How does a binder grip a surface that is both aromatic and charged? The target, a NUDIX family hydrolase from the Microgenomates group, presents tyrosine and tryptophan rings among lysines, arginines and glutamates. Rings favor close packing, while charges need water or a polar partner.

Target sequence: MSRYHQDEETRVSGERHAGIVIKDKKILLIHRIKEGYEYYVFPGGHRRIDETGSQTVIREAAEETGIKVNDPELAFEFKDYRTRNTDYYYFCEGNQGDQPHLNGEEAGADPEVDYYDPLWINLEKIEELNILPKYAKWWLIEFLKNK

The starting design is a 63-residue minibinder: MKTYEEAKAETKENRYAIADKYSKKQKGKDMSQEEADELMSEELADLKQAFKEFKEYLEKLAQ

In silico complex, binder last:
Amino acid sequence: MSRYHQDEETRVSGERHAGIVIKDKKILLIHRIKEGYEYYVFPGGHRRIDETGSQTVIREAAEETGIKVNDPELAFEFKDYRTRNTDYYYFCEGNQGDQPHLNGEEAGADPEVDYYDPLWINLEKIEELNILPKYAKWWLIEFLKNK
Amino acid sequence: MKTYEEAKAETKENRYAIADKYSKKQKGKDMSQEEADELMSEELADLKQAFKEFKEYLEKLAQ
């Protein structure tokens, strides 16, 4: 029996780790339009069993946006009633100057049907955007006001 | 007077209770996007109140 192992990476259910990636007064968000509904989300995903939450954010940001992020630091967490995940949010600094782009499987998606576009958004504009989850948007705005 | 760690734990418990409340309101229902948005807005209002209570405690602690 082979001891050689080529596992698919196992993901931990019940956790989501997301990055609040800020550089030069802009935040990295993913612009979505799905079935006519427009919204913005933070880059992130499920933790692999052999990762920390910080490593998850670094990997997911690179996979989803092509942006390298540094030194994720846990900022807050909340329980998402819709998915039943505990969502963890990390402050991160993004690599300077890079343009975000789709990586991997999303690159072939039809933008007319399921739009998926990572981008840098000016922090001054975030109040007017439909950023989800609503609690994460609110928390971020309150944090920025009290800085 | 409760400690900072006790207040932090209580605030977390409040968020989990709020999540349970809204999970039960959603359970087994097909919702339009408009209905889902309204429910998320109701949840946000509850979460804001829980955060306000924690912030007021921190302000008293600073006195």
């Amino acid at each position: 029996m082979s001891r050689y192992h080529q596992d698919e990476e196992t993901r931990v259910s019940g956790e989501r780790h997301a990055g609040i990636v800020i550089k030069d007064k802009k935040i990295l968000l993913i612009h979505r339009i799905k079935e006519g509904y427009e919204y913005y989300v933070f880059p992130g995903g499920h933790r692999r069993i052999d990762e920390t939450g910080s490593q998850t954010v670094i990997r997911e940001a690179a996979e989803e946006t092509g942006i390298k992020v540094n030194d994720p630091e846990l900022a807050f967490e909340f329980k998402d009633y819709r998915t039943r995940n505990t969502d963890y949010y990390y402050f991160c600094e993004g690599n300077q100057g890079d343009q975000p782009h789709l990586n991997g499987e999303e690159a072939g998606a039809d933008p007319e049907v399921d739009y998926y576009d990572p981008l840098w958004i000016n922090l001054e504009k975030i109040e007017e955007l439909n950023i989800l989850p609503k609690y994460a948007k609110w928390w971020l705005i309150e944090f920025l006001k009290n800085k | 007077m409760k400690t900072y760690e006790e207040a932090k734990a209580e605030t977390k418990e409040n968020r989990y209770a709020i999540a349970d409340k809204y999970s039960k309101k959603q359970k087994g229902k097909d919702m339009s996007q408009e209905e889902a948005d309204e429910l998320m807005s109701e949840e946000l209002a509850d979460l804001k109140q829980a955060f306000k209570e924690f912030k007021e405690y921190l302000e008293k602690l600073a006195q």

Its helix 1 lies along target residues Glu77, Lys79 and Tyr81, while helix 2 runs from the target's Tyr37 past Tyr81 to Lys134, Tyr135 and Trp138. All structures and binding outcomes here come from computation, and none from measurement. Each variant is built on, and compared with, the best design so far, called the reference.

## Variant 1: K12L and L47M

After K12L and L47M, predicted affinity for the target is far lower. In the reference, binder Lys12 in helix 1 only grazes target Glu77, and Leu47 in helix 2 packs against target Tyr135. The variant has no reliably modelled placement. Losing a positive charge near an acid could hurt, as could altering the packing, and we cannot separate the two.

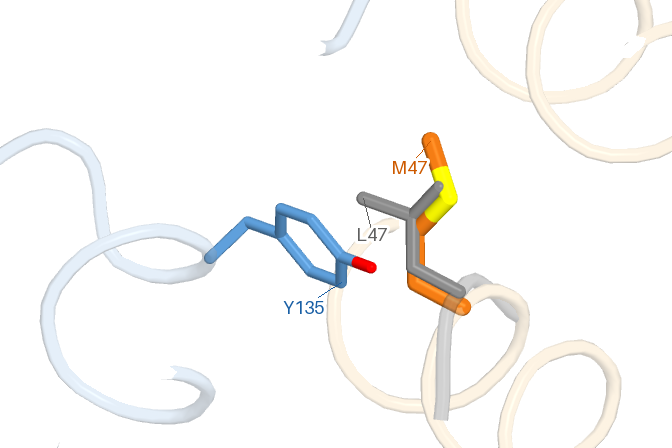
L47M near target Tyr135, with the variant laid onto the reference pose (old side chain gray, new one orange, target residues blue). Throughout, dashed lines are the polar contacts of just the one model drawn; a bond that most other predictions lack is treated as absent in the text.

## Variant 2: Q26R and F51H

Logged against the reference, Q26R with F51H is predicted to bind far worse. Binder Gln26 rests on target Tyr81, and Phe51 on target Trp138. The swaps add charge at one ring and polarity at the other, and no dependable pose emerges. Either could be responsible.

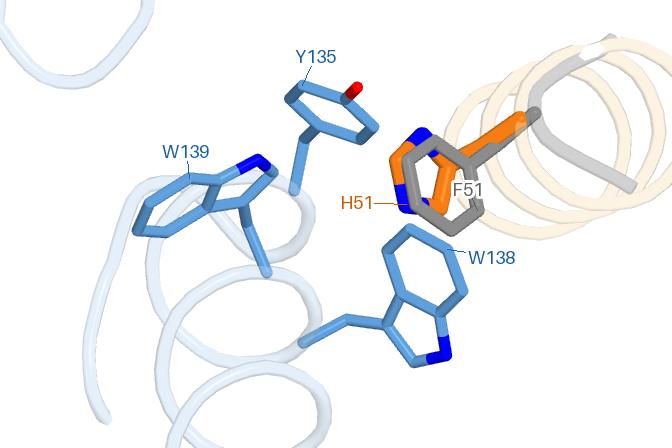
F51H superimposed on the reference pose, with target Tyr135, Trp138 and Trp139.

## Variant 3: F51V

We can call F51V a heavy loser for predicted binding. This swap stands alone, and the complex becomes uncertain. Valine is hydrophobic but short and poorly suited to helices, so it probably cannot replace the broad ring that binder Phe51 sets against target Trp138.

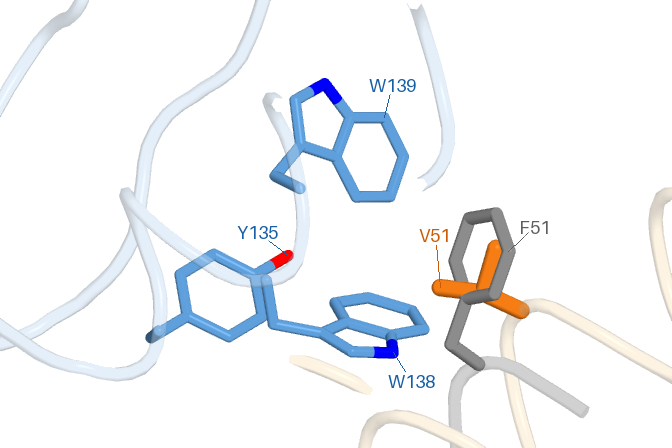
F51V with target Tyr135, Trp138 and Trp139.

## Variant 4: Y22I and A36S

Together, Y22I and A36S make the binder bind much worse in the prediction. Binder Tyr22 packs on target Tyr81, which Ala36 merely brushes, and the variant finds no convincing pose. Removing the ring contact is a plausible cause, though serine's share is unknown.

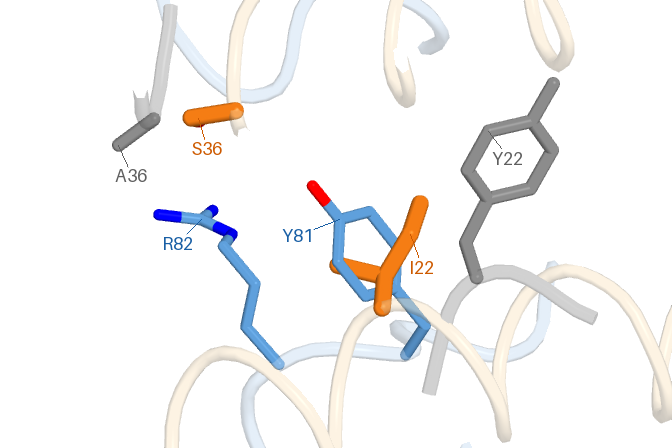
Y22I and A36S overlaid on the reference pose, with target Tyr81 and Arg82.

## Variant 5: Q26R

The binder with Q26R alone is a far weaker predicted hit than the reference. Again no pose is trustworthy, so this swap suffices to do damage without F51H. Binder Gln26 offers target Tyr81 a neutral neighbor, whereas arginine is longer and may be repelled by the adjacent target Arg82.

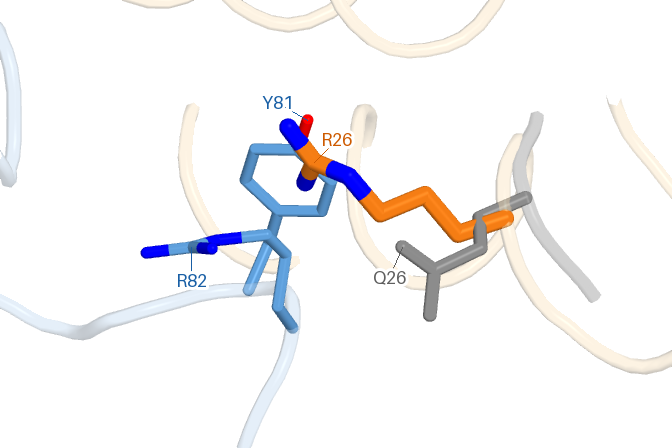
Q26R placed on the reference pose, with target Tyr81 and Arg82.

## Variant 6: Q33Y and A36E

After Q33Y and A36E, predicted affinity is higher. Both sit in helix 2. Binder Tyr33 packs against target Tyr37 as glutamine did, but with a larger, aromatic surface. Glu36 lightly touches target Tyr81, like the alanine before it, and now also Arg82. Ring packing and charge attraction may each help, though neither is isolated. Both swaps carry forward into the new reference.

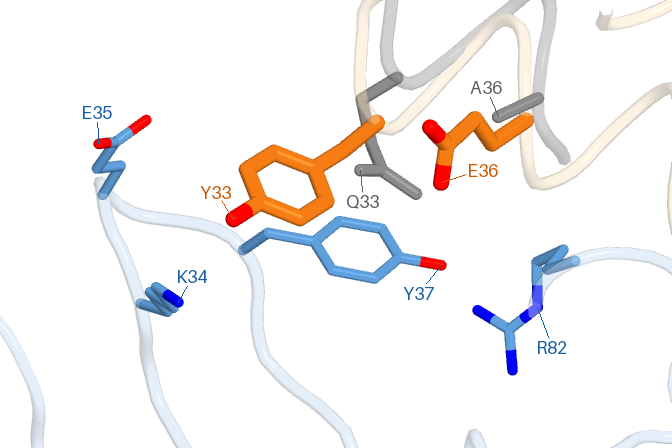
Q33Y and A36E with target Lys34, Glu35, Tyr37 and Arg82.

## Variant 7: M40D and F51M

Compared with the reference, M40D with F51M registers as far worse in predicted binding. Binder Met40 lies against target Tyr81, Arg82, Leu132 and Lys134, and Phe51 against Trp138. The variant cannot be placed with confidence. Aspartate may be too short for this site, but the lost ring at 51 could explain the result by itself.

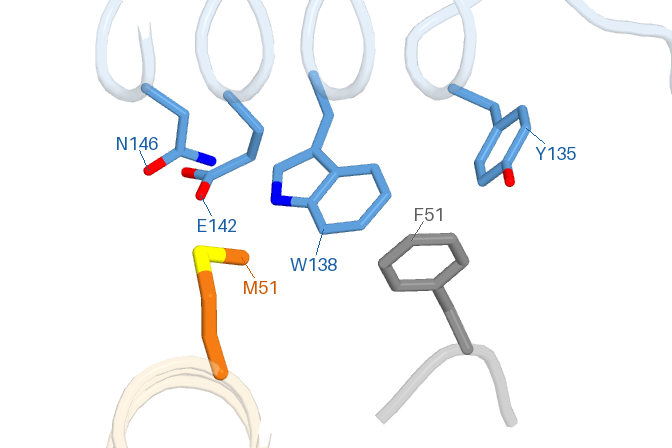
F51M laid onto the reference pose, with target Tyr135, Trp138, Glu142 and Asn146.

## Variant 8: A19T and L44Y

Call A19T with L44Y a big loser for modelled binding. Binder Ala19 tucks against target Lys79 and Tyr81, while Leu44 nestles among target Lys134, Tyr135 and Trp138. No reliable pose remains. Both swaps enlarge a packed side chain, so crowding at either site is plausible.

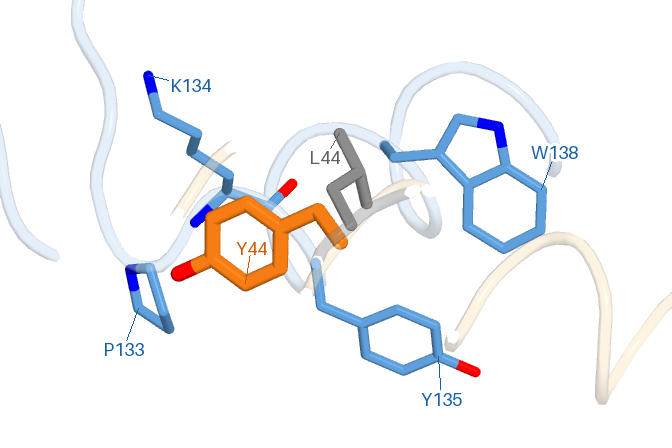
L44Y overlaid on the reference pose, with target Pro133, Lys134, Tyr135 and Trp138.

## Variant 9: M40F

M40F is expected to make the binder bind far worse. The well-defined pose is lost even though the side chain stays hydrophobic. Flexible methionine can thread between target Tyr81, Arg82, Leu132 and Lys134, where a rigid ring probably does not fit.

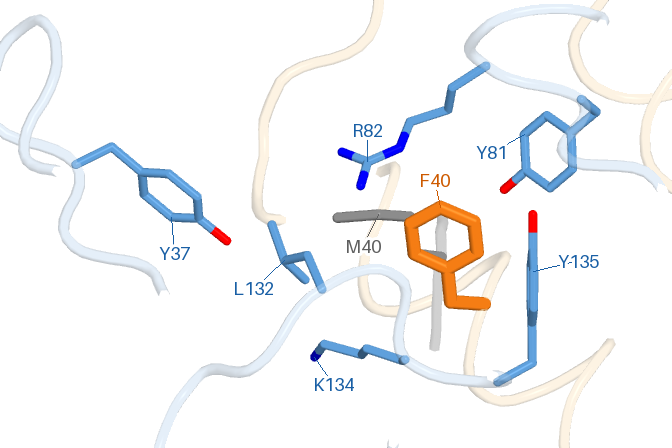
M40F with target Tyr37, Tyr81, Arg82, Leu132, Lys134 and Tyr135.

## Variant 10: L44A and L47R

With L44A and L47R, the binder is a much weaker predicted hit. Binder Ala44 keeps target Lys134 but loses leucine's contacts with Tyr135 and Trp138. Arg47 still packs on target Tyr135, adds Phe78 and hydrogen-bonds to the Lys79 backbone. New contacts therefore guarantee nothing: the gap at 44 or the cost of confining a charge at 47 may outweigh them.

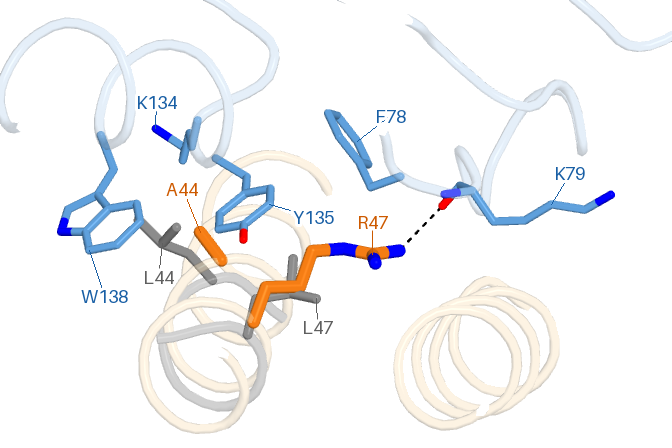
L44A and L47R with target Phe78, Lys79, Lys134, Tyr135 and Trp138.

## Variant 11: E43D

After E43D, computed affinity is far lower. Binder Glu43 packs against target Tyr81, while the aspartate variant has no credible pose. The charge is unchanged, which suggests that glutamate's extra methylene matters, for reach, packing or helix stability.

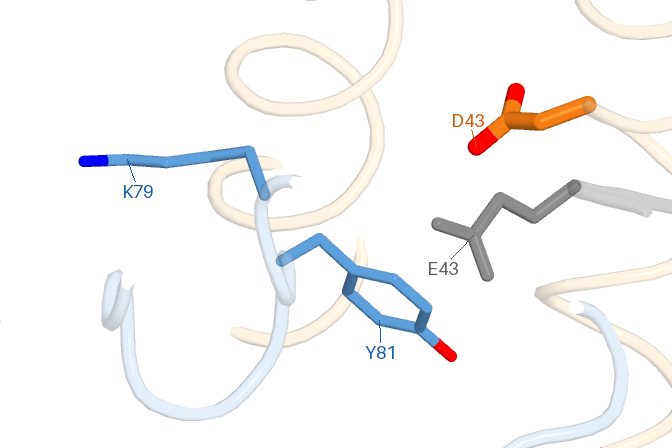
E43D superimposed on the reference pose, with target Lys79 and Tyr81.

## Variant 12: S23H and L39Y

Against the reference, S23H with L39Y comes out far worse in predicted binding. Binder Ser23 hydrogen-bonds to target Arg84 and the Tyr81 backbone, but His23 makes no lasting contact. Position 39 trades packing on target Tyr81 for Arg82. The pose shifts: binder Tyr16 and Ala19 leave target Lys79, and binder Asp20 loses its salt bridge to Arg84. Either larger side chain might be levering helix 1 away.

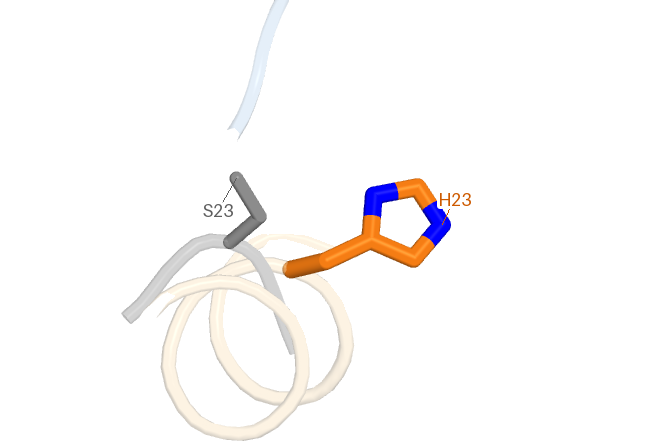
S23H with the old binder laid onto the new pose, where no target residue is near enough to draw.

## Variant 13: M40E

We can call M40E a winner for predicted binding. Binder Glu40 gives up methionine's packing on target Tyr81 and Leu132 but still rests against Lys134. It also forms a salt bridge with target Arg82 and a hydrogen bond to the Lys134 backbone. Glutamate seems to combine a slender shape, unlike phenylalanine, with a complementary charge and more reach than aspartate. This variant becomes the reference.

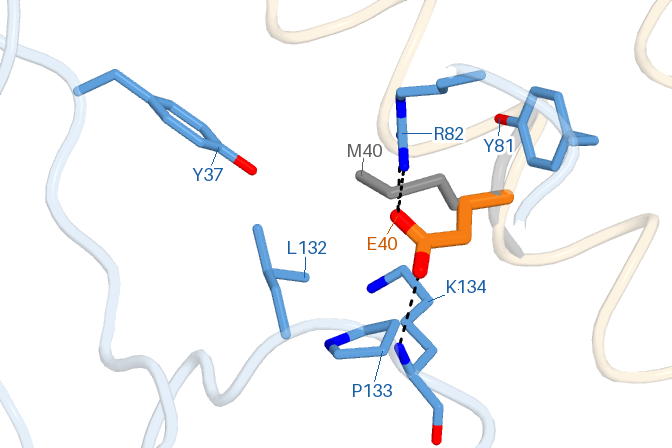
M40E with target Tyr37, Tyr81, Arg82, Leu132, Pro133 and Lys134.

## Variant 14: S23A

S23A makes no appreciable difference to predicted binding. Binder Ala23 packs on target Tyr81 and Arg84 in place of serine's hydrogen bonds. Binder Tyr16 switches its hydrogen bond from target Thr86 to Glu77, and the Glu40 backbone gains one to Tyr81. Small size may matter more at 23 than the hydroxyl. The reference keeps serine.

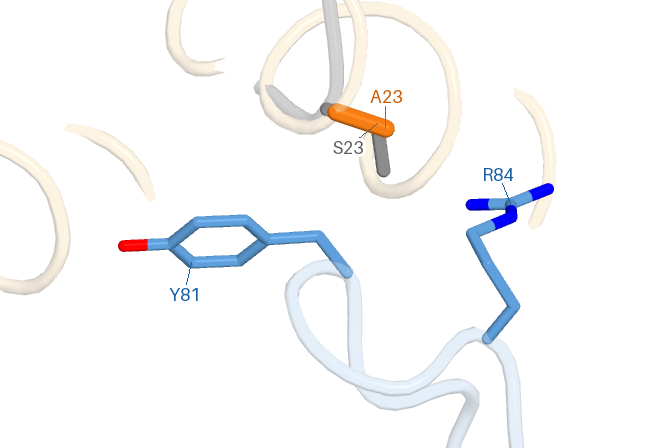
S23A with target Tyr81 and Arg84.

## Variant 15: L39K

The binder with L39K is a far weaker predicted hit. Binder Leu39 packs on target Tyr81, and lysine leaves the pose unresolved. Given the earlier tyrosine variant as well, this spot probably prefers a compact hydrophobic group, and a positive charge near target Arg82 may add a penalty.

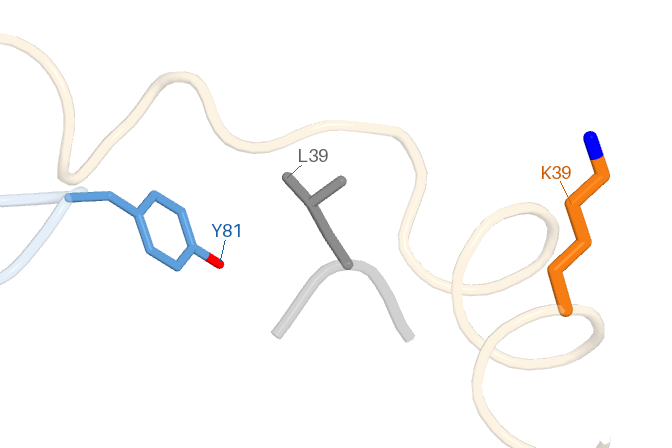
L39K placed on the reference pose, with target Tyr81.

## Variant 16: E36W

After E36W, predicted affinity is lower. In the current reference, binder Glu36 forms a salt bridge with target Arg82, while Trp36 just packs on Tyr81 and Arg82. Binder Tyr16 also loses its hydrogen bond to target Thr86, but S23A tolerated that, so the missing charge pair is the likelier cause. Glutamate stays.

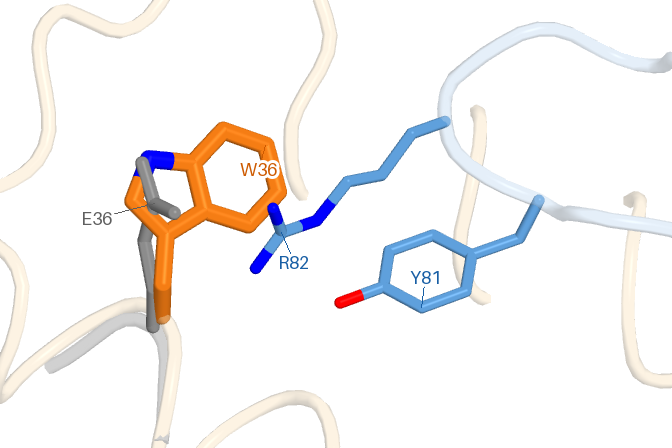
E36W with target Tyr81 and Arg82.

## What this target wants

The best design is variant 13, carrying Q33Y, A36E and M40E: MKTYEEAKAETKENRYAIADKYSKKQKGKDMSYEEEDELESEELADLKQAFKEFKEYLEKLAQ

Its interface is modelled with confidence, and it is predicted to bind far better than the start.

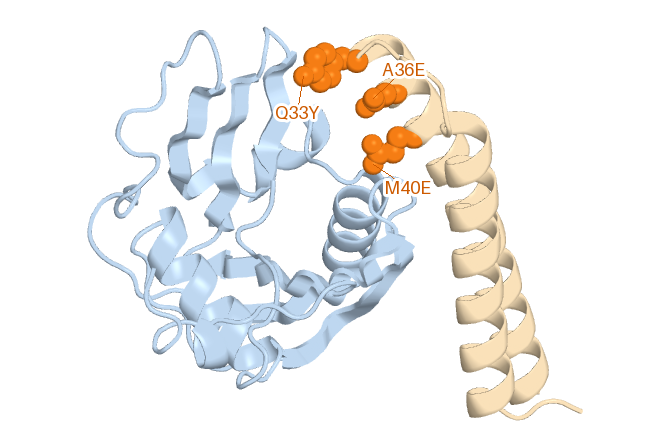
The final complex, with the target pale blue, the binder pale orange and the changed side chains as orange spheres.

The predictions favor acids facing the target's basic residues: binder Glu36 and Glu40 at Arg82, with Asp37 at Lys134 and Asp20 at Arg84. Binder Lys12 and Arg15 pair with target Glu77. Of these, only the glutamates are tested by single swaps.

They also favor closely fitted packing. Target Tyr81 is surrounded by binder Ala19, Tyr22, Gln26, Leu39 and Glu43, with a small serine or alanine at 23. Binder Leu44, Leu47 and Phe51 cover target Tyr135 and Trp138, while Tyr33 meets target Tyr37 and Glu35. The preferences at 12, 19, 22, 33, 44 and 47 are less certain, since those positions change only in pairs.

The modelled results argue against positive charge at 26 or 39, bulky rings at 36 or 40, a shorter acid at 43 and loss of the phenyl ring at 51.